User: The target is alpha-amylase from Saccharothrix, possibly just one domain of it.

Target sequence: MRRAHLALLIGVLALAACGGETPSSDADTPPPTTAQATVTGVVTDSAGLPVSDALVQPRSLDTPPHPVPELAVLSDQQGRYTWHLTPGRYEFTATKDNRTGPPVEAAAEAGRTDELDLRLP

Starting minibinder: SPLEIEINADKRFQKRLQRYFFEFAEEGDYSDEELVEKVADEILYGEPGQEGPGYYELYSEEELEQIREKLKEYLRKNVKKFRKEYEELLQ

Modelled complex:
Amino acid sequence: MRRAHLALLIGVLALAACGGETPSSDADTPPPTTAQATVTGVVTDSAGLPVSDALVQPRSLDTPPHPVPELAVLSDQQGRYTWHLTPGRYEFTATKDNRTGPPVEAAAEAGRTDELDLRLP
Amino acid sequence: SPLEIEINADKRFQKRLQRYFFEFAEEGDYSDEELVEKVADEILYGEPGQEGPGYYELYSEEELEQIREKLKEYLRKNVKKFRKEYEELLQ
């Protein structure tokens, strides 16, 4: 028994009230709750080698700022990270062992996966 | 693919979790696990606003379940503390 069904039904009713059009049945399930924009990339050290377990943090540059999910997103064994965000402008940093690399600005674009590599000092 | 995530429980988020806990604890006589579930669902499926995004708008159902389980794990470690704080508030 899934608690998510009750909360999903509430969200589906709100979204269904907004969507009067009739999409196809394969894509006609309630609007997906997948991320609106995706930013992914590789965290590397100063030698260019992938770094795992690096914390990747976005900061909204919009006015007013978009709230960001309250998650700690970490790079994997290949140094890759993935953030799902509200579309907008963001500044990304990578941190490992209390050292933070230079910030990098990127646009997180609706319905797209944008590539953004980050470096540690 | 699975998310590489942990819960980022800074001071502001902790206060938000405490507030939801107090609201549900006032609402009814729920068990610790029921409160954990209600607070987690409020974070994930509650209306987006200045305090946080609509998680359901950003993540697939499978990803939301992963986040939900991590959040419940965090809340289980803190539910007794929140309950004690609520009881002190009522004195």

Where does the binder sit?

Advisor: Mainly along the target's loop and strand from Pro67 to Asp76, and beside its His84 and Leu85. Every structure and outcome here is a computed prediction, with no lab measurement behind it.

User: The first trial is N8R. Binder Asn8 touches target Glu70 and Leu71, sharing a backbone hydrogen bond with Glu70. Does predicted binding drop?

Advisor: No, it holds steady, so the start remains the incumbent, our running best. Arginine keeps that bond, which needs no particular side chain, and lies against target Leu71 and Ala72.

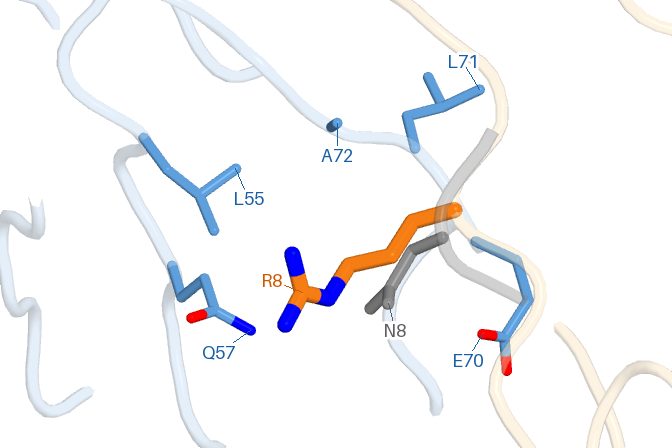
N8R, old side chain gray and new orange, with target Glu70, Leu71 and Ala72 in blue. The close-ups each come from a single predicted structure, whose polar contacts are dashed; a bond that most other predictions lack is treated as absent in the text.

User: In Y45F+E63Q, binder Tyr45 has no lasting contact and Glu63 grazes target His84. Is this a weaker or stronger predicted partner?

Advisor: Apparently neither. The pose shifts, but both positions stay peripheral, probably explaining the tolerance.

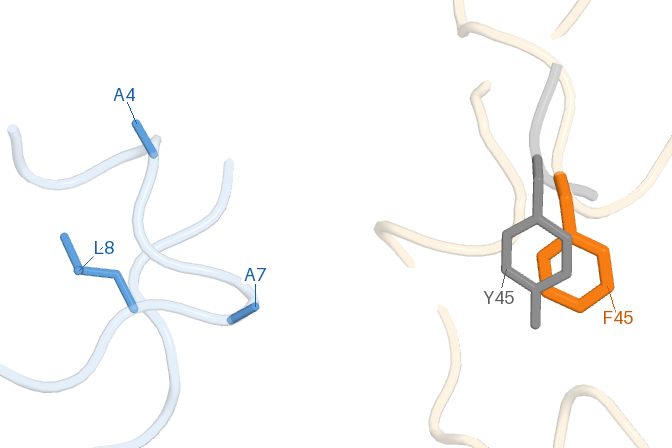
Y45F with target Ala4, Ala7 and Leu8.

User: G49F replaces a loop glycine that skims target Pro67. Does it gain or lose predicted affinity?

Advisor: It loses affinity. No reliable pose emerges, so contacts cannot say why.

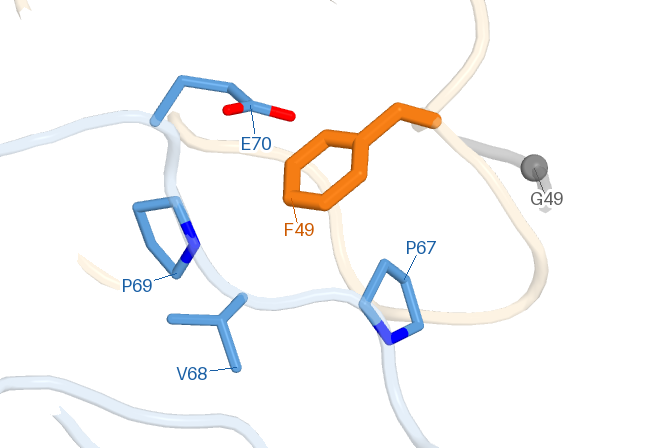
G49F laid onto the earlier pose, with target Pro67 through Glu70.

User: Judge G49L, at that same glycine: does modelled binding drop?

Advisor: Yes, it drops, again without a dependable pose. Both bulky replacements lose, suggesting this loop needs glycine's smallness or flexibility.

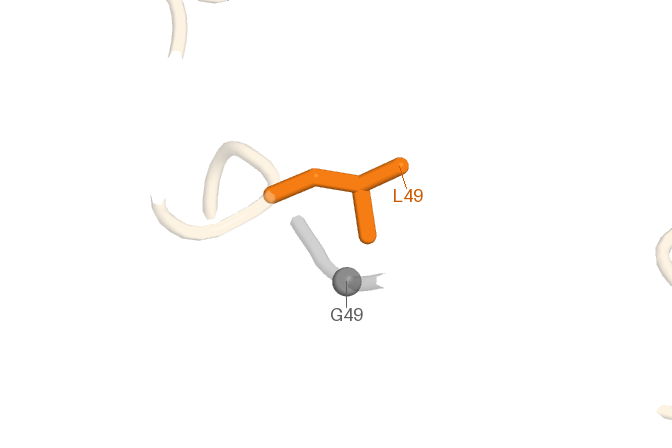
G49L, with no target residue close enough to draw.

User: Y56T changes a loop tyrosine with no steady partner. Is predicted binding weaker or stronger?

Advisor: Apparently neither. The pose moves and threonine also finds no partner, so the ring seems dispensable.

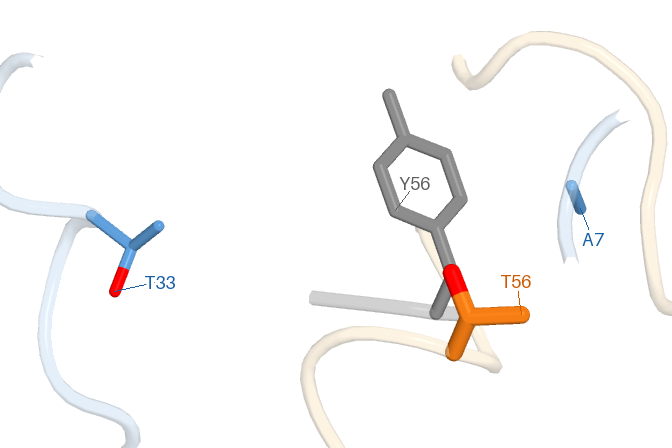
Y56T with target Ala7 and Thr33.

User: Y56L+E57Q also changes binder Glu57, which brushes target Thr34 and Gln36. Is predicted affinity gained or lost?

Advisor: Neither; it is conserved. In a shifted pose, binder Gln57 hydrogen-bonds to target Thr34, while binder Ile5 and Asn8 meet target Leu71 and Ala72 respectively. The added contacts bring no evident benefit.

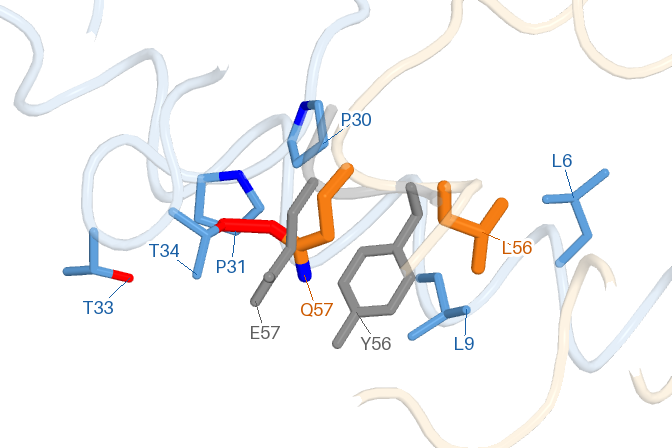
Y56L+E57Q with target Pro30, Pro31, Thr33 and Thr34.

User: In E4N, binder Glu4 pairs backbones with target Leu74 and rests against Asp76. Does predicted binding drop?

Advisor: No, it climbs, making E4N the incumbent. Asn4 keeps the pairing and adds hydrogen bonds to the backbone of target Leu74 and Ser75, while binder Ile5 reaches target Leu71. A short amide can both donate and accept hydrogen bonds, and probably suits this strand better than a negative charge beside Asp76.

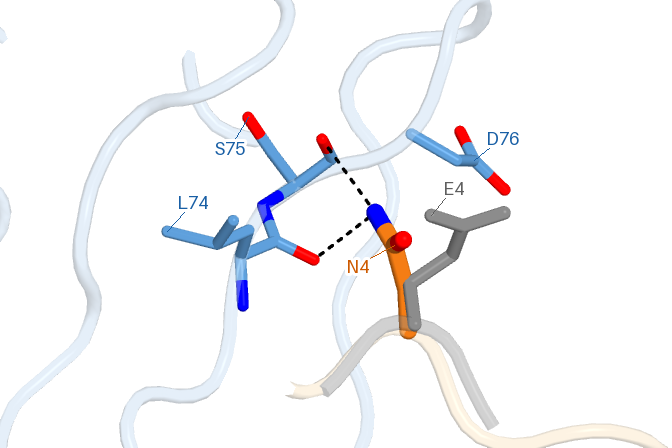
E4N, the old binder laid onto the new pose, with target Leu74, Ser75 and Asp76.

User: Next is E6Y+Y59T. Binder Glu6 pairs backbones with target Ala72, and binder Tyr59 contacts target Pro69, Leu71 and His84. A weaker or stronger predicted partner?

Advisor: Far weaker, it appears, with no trustworthy pose. Losing the ring that covers this largely nonpolar patch is a plausible cause, but the two mutations aren't separated.

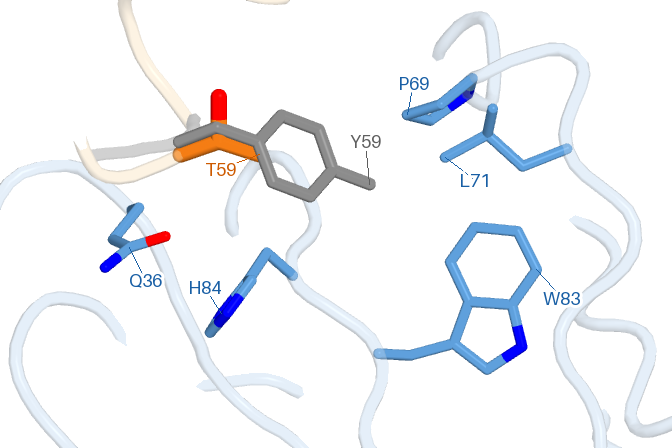
Y59T laid onto the earlier pose, with target Pro69, Leu71 and His84.

User: Does E6V alone, at that backbone-paired glutamate, gain or lose predicted affinity?

Advisor: Neither; affinity is conserved. Valine keeps the bond to target Ala72, suggesting the backbone matters most here. Binder Arg12 loses its salt bridge to target Glu70 at no apparent cost.

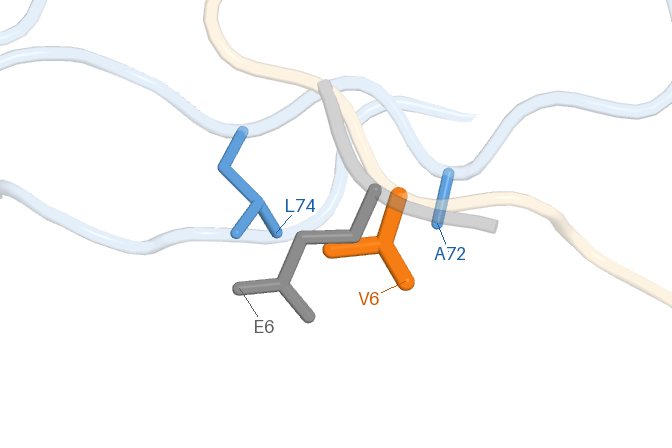
E6V with target Ala72 and Leu74.

User: Judge E57D+E63R. Binder Glu57 grazes target Gln36, and binder Glu63 now hydrogen-bonds to target His84. Does computed binding drop?

Advisor: Yes, it drops. Arg63 trades His84 for a salt bridge with target Asp28, the pose shifts, and binder Arg12 loses its bridge. Asp57 still grazes Gln36. The trade may be unfavorable, though either mutation could be responsible.

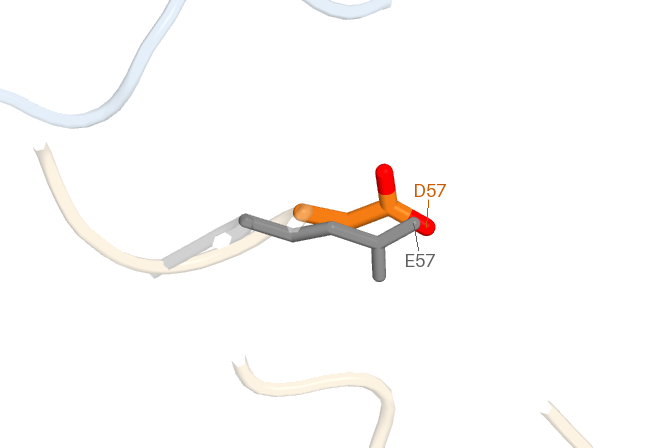
E57D, with no target residue near enough to show.

User: L58N replaces a loop leucine nestled against target Gln36, Pro69 and Leu85. Is modelled binding weaker or stronger?

Advisor: Much weaker, it appears. Asn58 meets target His84 and Leu85 and hydrogen-bonds to Thr86, but the pose shifts and binder Pro53 leaves target Val68 and Pro69. Leucine's hydrophobic bulk probably anchors this loop in a way a polar amide cannot.

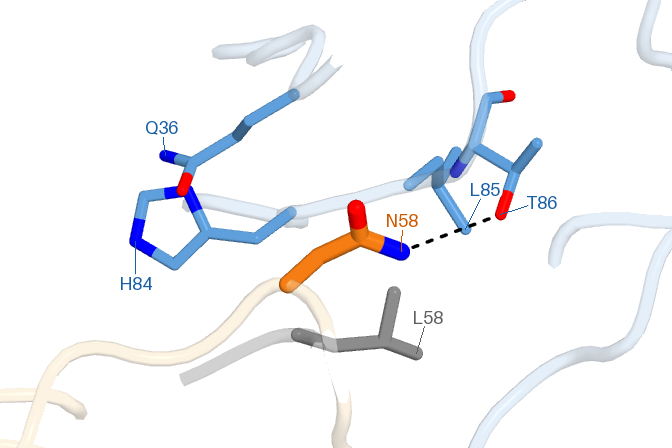
L58N, the old binder laid onto the new pose, with target Gln36, His84, Leu85 and Thr86.

User: E23K reverses a charge in the binder's first helix, with no stable target contact. Is predicted affinity gained or lost?

Advisor: Neither. Binder Arg12 loses its bridge, but Lys23 stays off the interface, where its charge probably matters little.

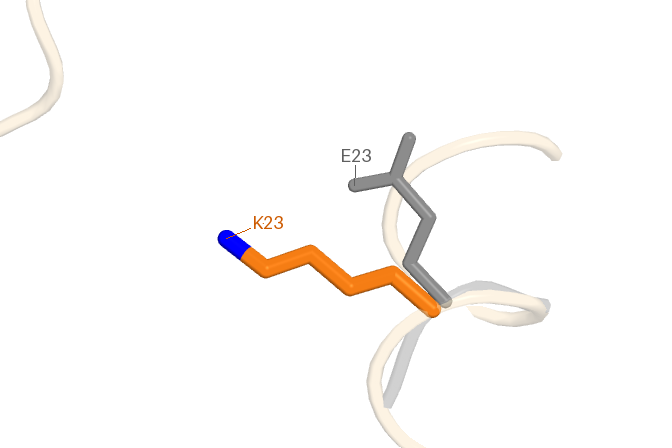
E23K, the old binder laid onto the new pose, with no target residue in range.

User: Q50P changes a loop glutamine that skims target Pro67. Does predicted binding drop?

Advisor: No, it climbs, and E4N+Q50P becomes the incumbent. Pro50 still only skims Pro67 and binder Arg12 loses its bridge, so contacts don't explain the gain. Proline may stiffen the loop in a useful shape.

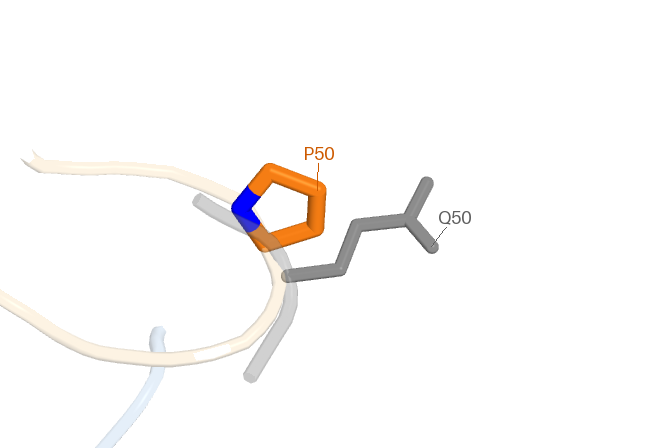
Q50P, with no target residue close enough to draw.

User: In A9P+E57L, binder Ala9 has no regular contact and Glu57 brushes target Gln36. A weaker or stronger predicted partner?

Advisor: Stronger, it appears, so both join the incumbent. Pro9 makes no steady contact, Leu57 lightly touches target Thr33 and Gln36, and binder Asn8 loses contacts, including its bond to target Glu70. That leaves the gain unexplained; loop stiffening or charge removal might contribute.

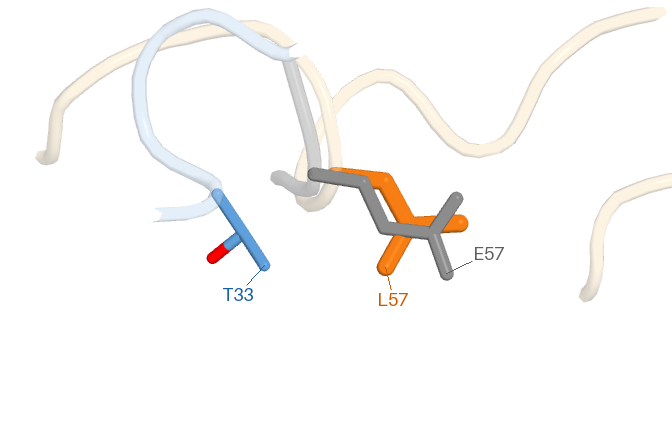
E57L with target Thr33.

User: Y55L replaces a loop tyrosine that lies against target Pro69 and Leu71 and hydrogen-bonds to Glu70. Does it gain or lose predicted affinity?

Advisor: Neither; affinity is conserved and the incumbent stays. The pose shifts and Leu55 keeps only Pro69, suggesting that nonpolar contact there matters more than the hydrogen bonds.

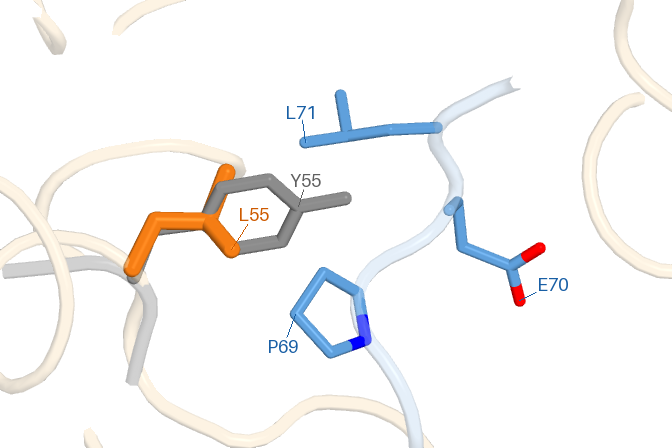
Y55L with target Pro69, Glu70 and Leu71.

User: Judge R16E, at a first-helix arginine salt-bridged to target Glu70. Does modelled binding drop?

Advisor: No, it holds steady. Glu16 loses contact, but in the shifted pose binder Arg12 takes over the bridge, perhaps compensating.

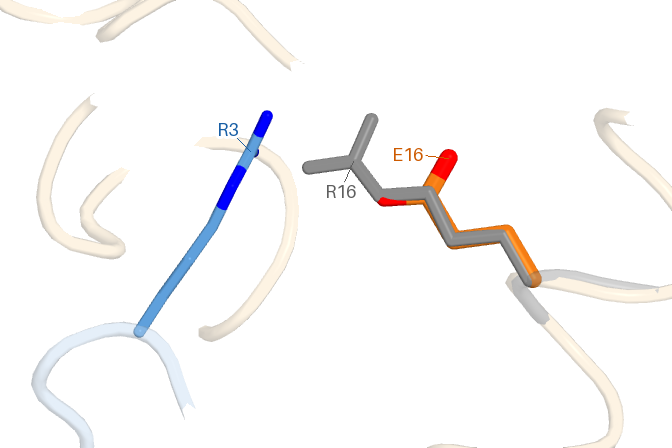
R16E, the old binder laid onto the new pose, with target Arg3.

User: In L3Q+L57T, binder Leu3 grazes target His84, and binder Leu57 grazes target Thr33 and Gln36. Is predicted binding weaker or stronger?

Advisor: Weaker, it appears. Gln3 loses contact while Thr57 keeps its light touches. As the pose moves, binder Asn4 loses a hydrogen bond to target Leu74, and binder Ile5 leaves target Val73. Either mutation might be loosening the fit along that strand.

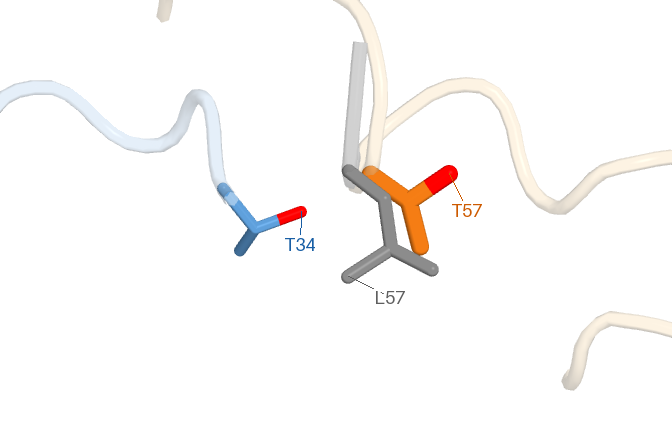
L57T, the old binder laid onto the new pose, with target Thr34.

User: L58V changes the leucine now touching target Gln36, Pro69, His84 and Leu85. Is predicted affinity gained or lost?

Advisor: It is lost. Valine contacts target His84, Leu85 and Thr86 but, like asparagine, misses Gln36 and Pro69. The position seems to need reach as well as hydrophobicity.

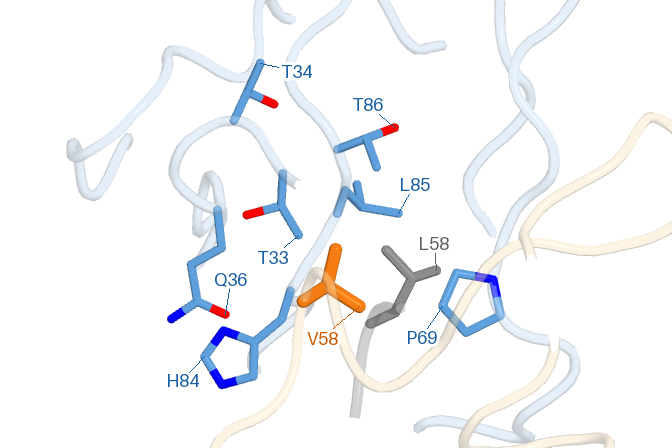
L58V with target Gln36, Pro69, His84, Leu85 and Thr86.

User: In P53D+Y55H, binder Pro53 covers target Pro67 through Pro69, and binder Tyr55 engages target Pro69 through Leu71. Does predicted binding drop?

Advisor: Yes, sharply. Asp53 loses contact, His55 sits against target Pro67 and Pro69, and binder Leu58 and Tyr59 both leave Pro69 as the pose shifts. A charge probably suits this nonpolar stretch poorly, though histidine may share the blame.

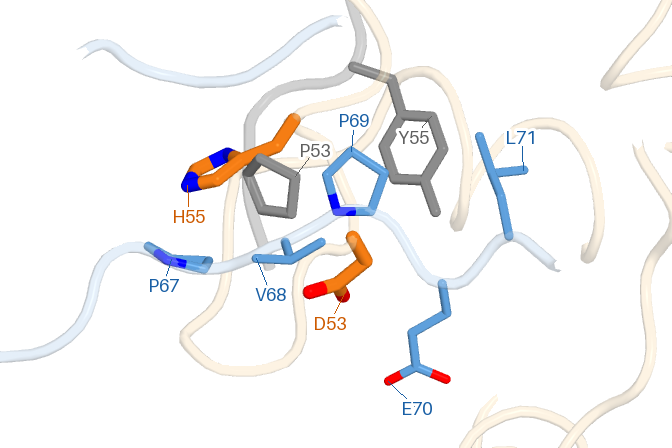
P53D+Y55H with target Pro67 through Leu71.

User: Which design is best overall?

Advisor: E4N+A9P+Q50P+E57L, which is predicted to bind far better than the start, with a confidently modelled interface.

Final sequence: SPLNIEINPDKRFQKRLQRYFFEFAEEGDYSDEELVEKVADEILYGEPGPEGPGYYLLYSEEELEQIREKLKEYLRKNVKKFRKEYEELLQ

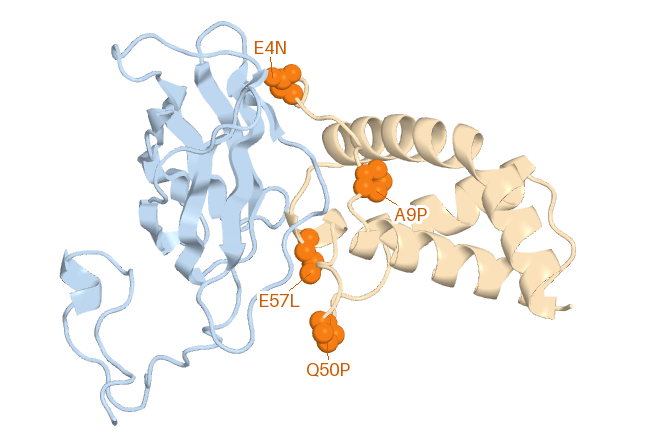
The final complex, target pale blue and binder pale orange, with side chains that differ from the start as orange spheres.

User: What does this target want from a binder?

Advisor: The predictions favor two main contact regions. In one, binder residues 4 to 6 pair backbones with target Ala72 and Leu74. Asparagine at 4 adds hydrogen bonds, Ile5 supplies nonpolar contact, and position 6 accepts glutamate or valine.

In the other, binder Pro53, Tyr55, Leu58 and Tyr59 cover the largely hydrophobic surface around target Pro69. Leucine at 58 has the clearest support, and 55 accepts tyrosine or leucine. The case for Pro53 and Tyr59 rests on paired mutations.

Elsewhere in the binder, the predictions favor Gly49, Pro50, and Pro9 together with Leu57, while no particular salt bridge to target Glu70 seems essential. They disfavor bulk at 49, shorter or polar side chains at 58 and, less certainly, a charge at 53 or a small residue at 59.